Engineer: The target is an archaeal HPt domain-containing protein.

Target sequence: MSDEFLRMARQEIQSELENLNKIFLSCVNDEQLSNRSVEIARHMHKIKGLAPMMGQEKMGEIAKISDMVVKHISSHGILKGAQGIILDAVKRMSSLCNGQTDIQVDDFKKHVMSTWPDIFEF

Starting minibinder: SERRRAFLRMRKLQRIAKRDKANAQVALAEAIRRGGEARREQRELRATLRKLEELLAFFDDNVRRERDAEAADRRRRGQ

Predicted starting complex, target first:
Amino acid sequence: MSDEFLRMARQEIQSELENLNKIFLSCVNDEQLSNRSVEIARHMHKIKGLAPMMGQEKMGEIAKISDMVVKHISSHGILKGAQGIILDAVKRMSSLCNGQTDIQVDDFKKHVMSTWPDIFEF
Amino acid sequence: SERRRAFLRMRKLQRIAKRDKANAQVALAEAIRRGGEARREQRELRATLRKLEELLAFFDDNVRRERDAEAADRRRRGQ
């Protein structure tokens, strides 16, 4: 990957995370999350596509799982507890973007899959 | 609008990724011509090209999603 691509992709991921953080300033419950789920999914989809190209595999995995959850909400309605879990995902991705290397992805994945086993099917 | 500006940034990233792919394809063809001395370089370039192909598929999907979202917004506004 060229340095030009990496620089611009990093800036774009930062922009997507800023937009997600702004959404969660007003999104404080599962109903408000559901109302914004299509918009949240669009941001998650962009991070999912870009983050691995920059060596941010952990961020890409968090975005992928979050995208699946919010897409399910868009199709099937409110998931109880989703606001807290997707906010946690955004915080973890922001920490990774800021250079923190001790963020656990497996813990996040296990929590989501145990909370909604029907979405992910064993 | 911010959404339009974000879309244009993604199209610029797509154009750069297409250029990076073309450059990697040329570099791979040259590494293949050099043969065994460049075998590590060939493996690295093939991995890079696989990633670029995935990325370009993502950009195509993103363009489709943005068109669909814009069309849906126009229908809501009655345009």
């Amino acid at each position: 990957m060229s340095d030009e691509f990496l620089r611009m992709a990093r800036q774009e991921i930062q922009s997507e995370l800023e937009n997600l953080n702004k959404i969660f300033l007003s999104c404080v419950n599962d109903e408000q999350l559901s109302n914004r789920s299509v918009e949240i999914a669009r941001h998650m989809h962009k991070i999912k596509g870009l983050a691995p190209m920059m060596g941010q595999e952990k961020m890409g995995e968090i975005a992928k799982i979050s995208d699946m959850v919010v897409k399910h909400i868009s199709s099937h309605g409110i998931l109880k507890g989703a606001q807290g879990i997707i906010l946690d995902a955004v915080k973890r991705m922001s920490s990774l973007c800021n250079g923190q290397t001790d963020i656990q992805v497996d813990d996040f994945k296990k929590h989501v899959m145990s909370t909604w086993p029907d979405i992910f099917e064993f | 609008s911010e959404r339009r500006r974000a879309f244009l940034r993604m199209r610029k990233l797509q154009r750069i990724a297409k250029r990076d792919k073309a450059n990697a394809q040329v570099a791979l063809a040259e590494a293949i011509r050099r043969g065994g001395e460049a075998r590590r370089e060939q493996r690295e370039l093939r991995a890079t090209l696989r990633k670029l192909e995935e990325l370009l598929a993502f950009f195509d999907d993103n363009v489709r999603r943005e068109r669909d979202a814009e069309a849906a917004d126009r229908r809501r506004r009655g345009q």

Analyst: All structures and mutation effects here are inferred from computed predictions, not measured.

Engineer: The first round puts tryptophan in place of Leu52, which sits on the binder's second helix against target Met1. Does binding get worse or better?

Analyst: Much worse, most likely. The prediction settles on no reliable pose, so the new contacts are unknown. The large indole ring may not fit where leucine does.

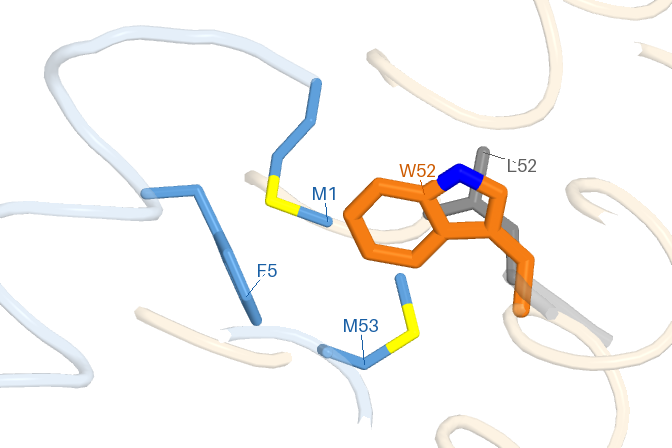
Tryptophan (orange) in place of binder Leu52 (gray), with target Met1, Phe5 and Met53 in blue. Dashes in these pictures mark polar contacts in a single prediction; the text goes by what most predictions agree on, which may be fewer bonds.

Engineer: Binder Phe58, on the same helix, rests against target His45, Lys46, Gly49 and Leu50. Does glutamate in place of Phe58 make a poorer binder than the parent sequence?

Analyst: Yes, a far poorer one is predicted, again with no dependable pose. Glutamate might seem a partner for the lysine, but this patch probably needs a broad nonpolar face covering the glycine and leucine.

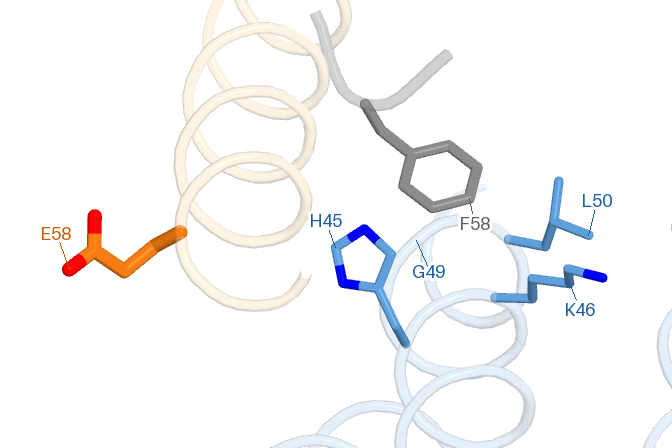
Glutamate in place of binder Phe58, laid onto the parent's pose, with target His45, Lys46, Gly49 and Leu50.

Engineer: Binder Thr48, also on the second helix, has no consistent target contact. With leucine in place of Thr48, is the complex more or less stable?

Analyst: Much more stable, by prediction. Leucine reaches target Met1, while binder Leu13 gains contact with target Leu50, and binder Ile16 with target Met8. The longer, nonpolar side chain plausibly helps bury Met1. This variant becomes the parent sequence.

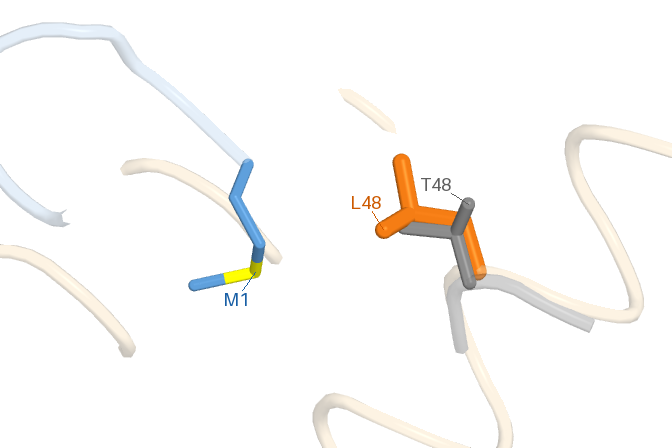
Leucine in place of binder Thr48, with target Met1.

Engineer: Further along, binder Asn62 only grazes target His45 and Lys46. Should tyrosine in place of Asn62 bind worse than the parent sequence?

Analyst: No, it is expected to bind better. The ring lies against target Lys46, perhaps covering its hydrocarbon stem. Binder Lys51 also gains a salt bridge to target Glu57, though binder Leu13 and Ile16 lose some packing. The parent sequence now carries Leu48 and Tyr62.

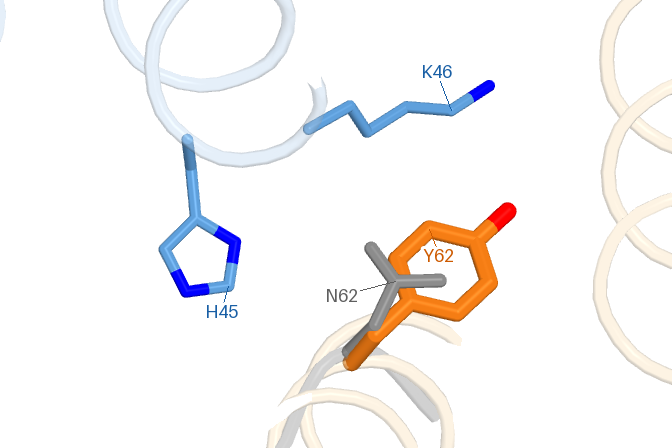
Tyrosine in place of binder Asn62, with target His45 and Lys46.

Engineer: On the first helix, binder Lys12 leans on target Met8. Does leucine in place of Lys12 make binding worse or better?

Analyst: Most likely neither, going by the prediction. Leucine keeps that contact, binder Ile16 joins it, and binder Glu66 pairs with target Arg42. Lysine's carbon chain may already supply enough packing, and Lys12 stays.

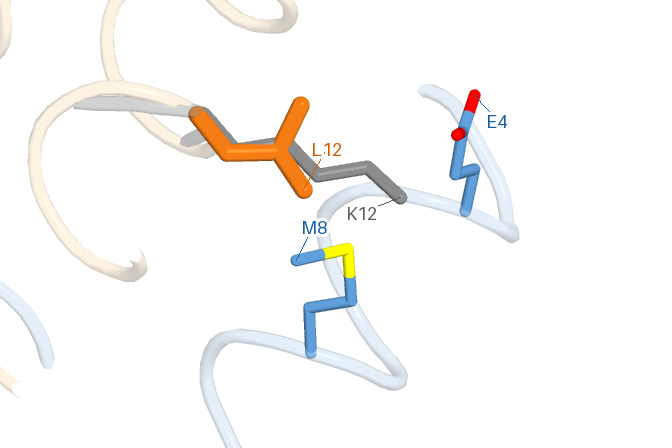
Leucine in place of binder Lys12, with target Glu4 and Met8.

Engineer: At that same contact with target Met8, does isoleucine in place of Lys12 make a poorer binder?

Analyst: No, the prediction is an equivalent one. Isoleucine also meets the methionine, suggesting that this spot accepts several shapes, charged or not. The parent sequence is unchanged.

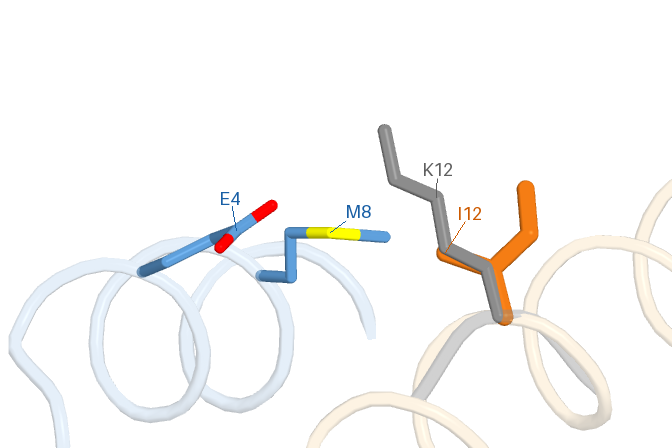
Isoleucine in place of binder Lys12, with target Glu4 and Met8.

Engineer: Binder Leu48 sits against target Met1. Would arginine in place of Leu48 make the complex more or less stable?

Analyst: Far less stable, as modelled. Arginine hardly meets Met1, although binder Leu55 now reaches it. Like threonine, arginine is probably too polar to suit the methionine. Leu48 stays.

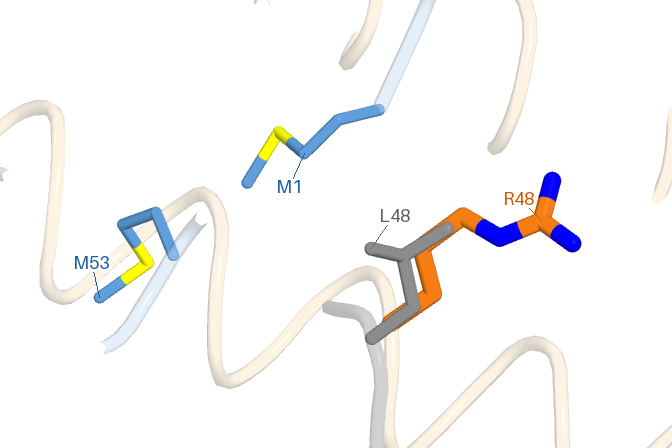
Arginine in place of binder Leu48, with target Met1 and Met53.

Engineer: Binder Ala17, on the first helix, touches target Phe5. Should glutamine in place of Ala17 bind worse than the parent sequence?

Analyst: Yes, predicted binding is far worse. Glutamine still touches Phe5, but binder Lys51 loses its bridge to target Glu57. A longer, polar side chain may crowd the ring and shift the binder.

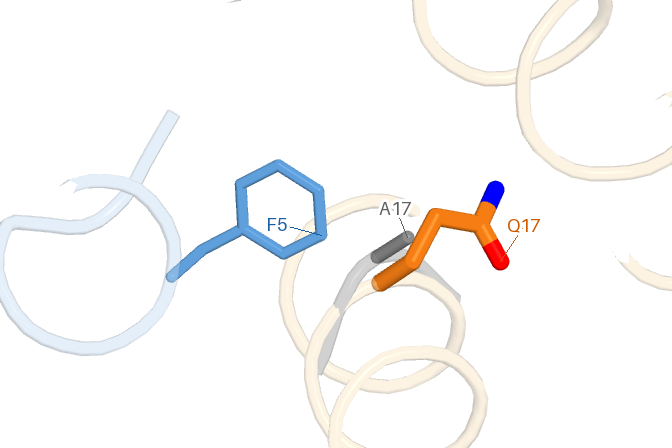
Glutamine in place of binder Ala17, with target Phe5.

Engineer: Binder Lys51, on the second helix, contacts target Met53 as well as Glu57. Is binding worse or better with serine in place of Lys51?

Analyst: Neither, the prediction suggests. Serine loses the salt bridge and only brushes Met53, while binder Glu66 pairs with target Arg42. Perhaps the lysine adds little, or that pairing compensates. The mutation is not carried forward.

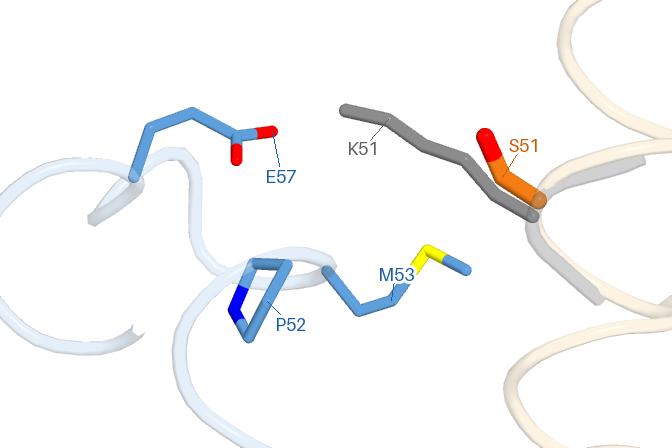
Serine in place of binder Lys51, with target Pro52, Met53 and Glu57.

Engineer: Binder Leu13, on the first helix, nestles among target Phe5, Met8 and Ala9. Does tryptophan in place of Leu13 make a poorer binder?

Analyst: Yes, a much poorer one by prediction. Tryptophan keeps Phe5 and Met8 but trades Ala9 for target Glu4, and binder Met10, Lys12 and Ile16 all lose some packing. Its bulk seems to push its neighbours off the target.

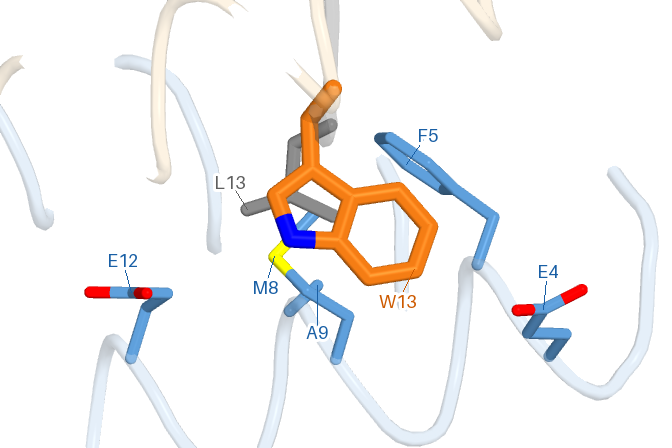
Tryptophan in place of binder Leu13, with target Glu4, Phe5, Met8, Ala9 and Glu12.

Engineer: Binder Gly78, at the end of the second helix, makes no lasting target contact. With arginine in place of Gly78, is the complex more or less stable?

Analyst: About equally stable, as computed. Arginine finds no steady partner either, presumably being too distant. Binder Glu66 pairs with target Arg42, again without evident benefit, and the parent sequence stands.

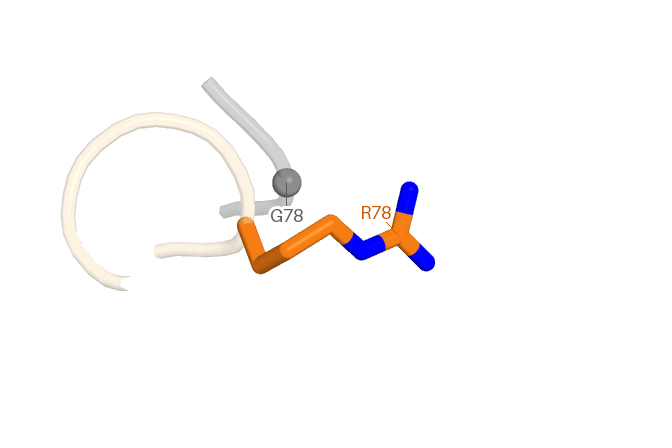
Arginine in place of binder Gly78, with no target residue close enough to draw.

Engineer: This round returns to binder Leu13 and its contacts with target Phe5, Met8 and Ala9. Should phenylalanine in place of Leu13 bind worse than the parent sequence?

Analyst: Yes, it is expected to bind far worse. The ring keeps those partners and adds target Leu50. However, binder Lys12 comes off target Met8, binder Asp20 stops packing against target Ser2, and binder Lys51 loses its salt bridge. As with tryptophan, an aromatic ring may be too bulky to let the rest of the interface settle. Leu13 stays.

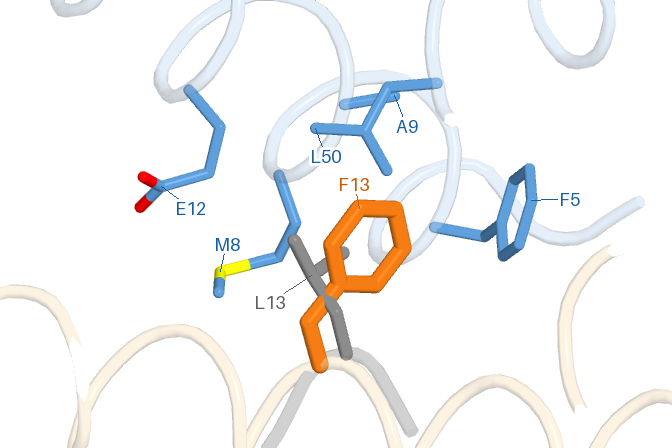
Phenylalanine in place of binder Leu13, with target Phe5, Met8, Ala9, Glu12 and Leu50.

Engineer: Binder Lys21, on the first helix, lacks a regular target contact. Does binding get worse or better with tyrosine in place of Lys21?

Analyst: Most likely neither, as modelled. Tyrosine does not engage the target either, and a ring probably helps only where it has a surface to cover. The parent sequence keeps Lys21.

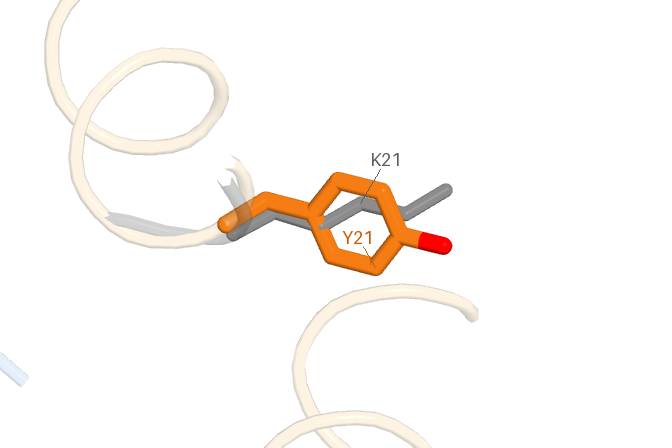
Tyrosine in place of binder Lys21, with no target residue near enough to show.

Engineer: In the present parent sequence, binder Leu52 lies against both Met1 and Met53 of the target. Does aspartate in place of Leu52 make a poorer binder?

Analyst: Yes, a far poorer one is predicted, and the pose is too uncertain to read contacts from. A short, charged side chain would probably shed water between the methionines with no partner to repay the cost. Taken with the tryptophan result, this suggests that the position needs a nonpolar residue of moderate size.

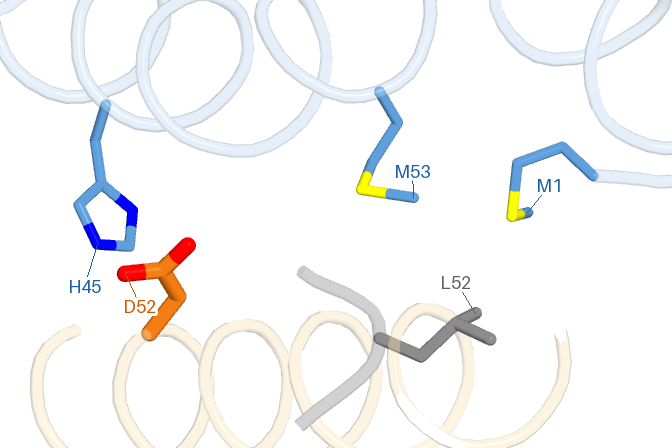
Aspartate in place of binder Leu52, laid onto the parent's pose, with target Met1, His45 and Met53.

Engineer: Binder Glu2, at the start of the first helix, just skims target Asn19. Would lysine in place of Glu2 make the complex more or less stable?

Analyst: About equally stable, by prediction. The lysine comes near target Lys22, another positive charge. At the edge of the interface, water and side-chain flexibility may soften the repulsion. Glu2 stays.

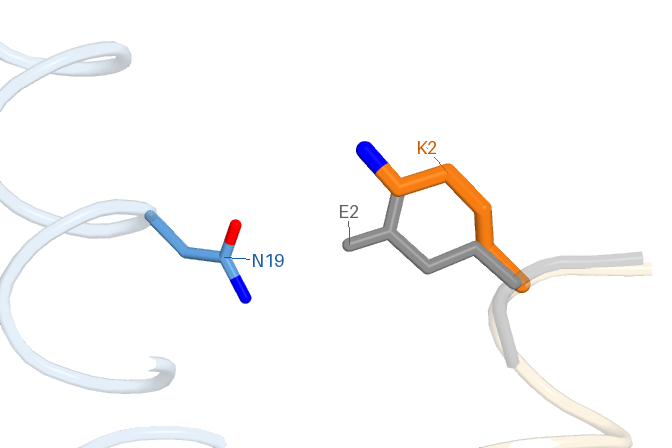
Lysine in place of binder Glu2, with target Asn19.

Engineer: Binder Asp61, on the second helix, forms a hydrogen bond with target His45. Should threonine in place of Asp61 bind worse than the parent sequence?

Analyst: No, predicted binding is about the same. Threonine gives up the hydrogen bond and rests against the histidine instead. The two kinds of contact may be of similar worth here, and the parent sequence is unchanged.

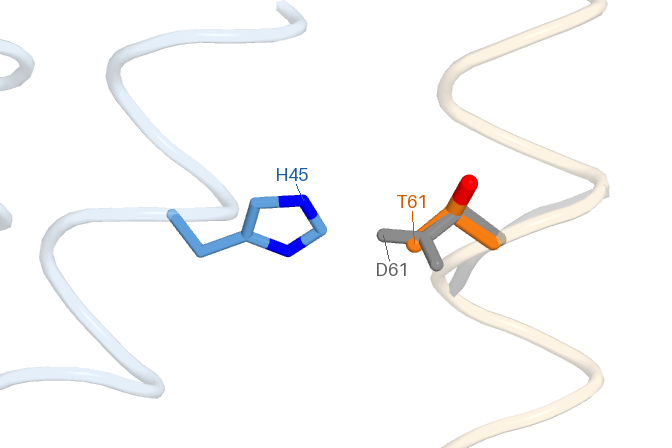
Threonine in place of binder Asp61, with target His45.

Engineer: Binder Leu55, on the same helix, sits against target Phe5 and Met53. Does binding get worse or better with asparagine in place of Leu55?

Analyst: Most likely neither, as computed. Asparagine keeps Met53 but loses Phe5, and binder Lys51 lets go of target Met53 and Glu57. Meanwhile binder Phe58 trades target Lys46 for Met53, binder Glu2 forms a hydrogen bond with target Asn19, and binder Arg9 settles against target Glu12. These shifts may offset the losses, though the contacts do not clearly explain why a polar residue is tolerated. Leu55 stays.

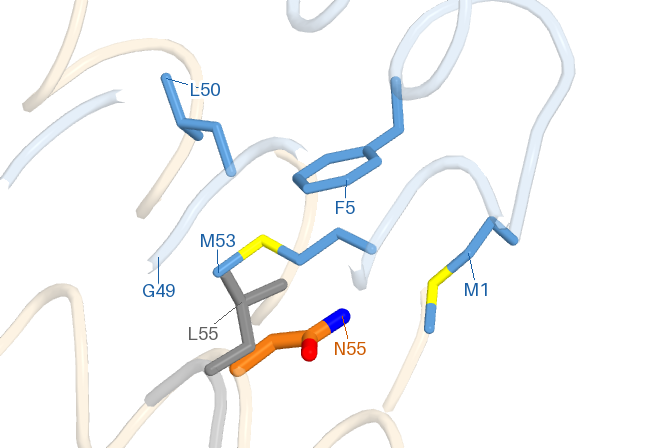
Asparagine in place of binder Leu55, with target Met1, Phe5, Gly49, Leu50 and Met53.

Engineer: Which design ranks best overall?

Analyst: The one with leucine in place of Thr48 and tyrosine in place of Asn62. It is predicted to bind far better than the starting design, and its interface is modelled with confidence.

Its sequence is: SERRRAFLRMRKLQRIAKRDKANAQVALAEAIRRGGEARREQRELRALLRKLEELLAFFDDYVRRERDAEAADRRRRGQ

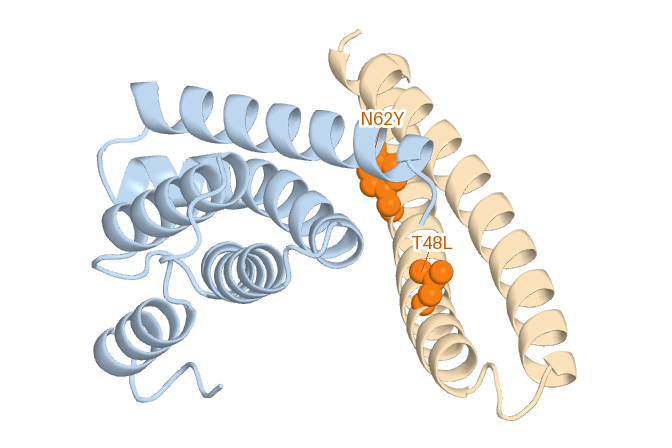
The whole final complex, with the target in pale blue, the binder in pale orange, and binder Leu48 and Tyr62 as orange spheres.

Engineer: What does this target want from a binder?

Analyst: The predictions favor a closely fitted nonpolar face spread over both helices. On the binder's second helix, that means leucines at 48 and 52 against target Met1, with Leu52 also reaching target Met53. It also means an aromatic ring at 58 over target His45, Lys46, Gly49 and Leu50, and tyrosine at 62 along target Lys46. On the first helix, they favor a medium-sized leucine at 13, among target Phe5, Met8 and Ala9, and a small alanine at 17 beside Phe5.

Polar contacts border that face, joining binder Arg9, Arg19 and Asp20 to target Glu12, Glu4 and Ser2 respectively, though no round tests their worth. Binder positions 2, 12, 21, 51, 55, 61 and 78 accept the mutations tried with little predicted change. What the predictions advise against is charge at binder positions 48, 52 and 58, an aromatic ring at 13, tryptophan at 52, and a longer polar side chain at 17.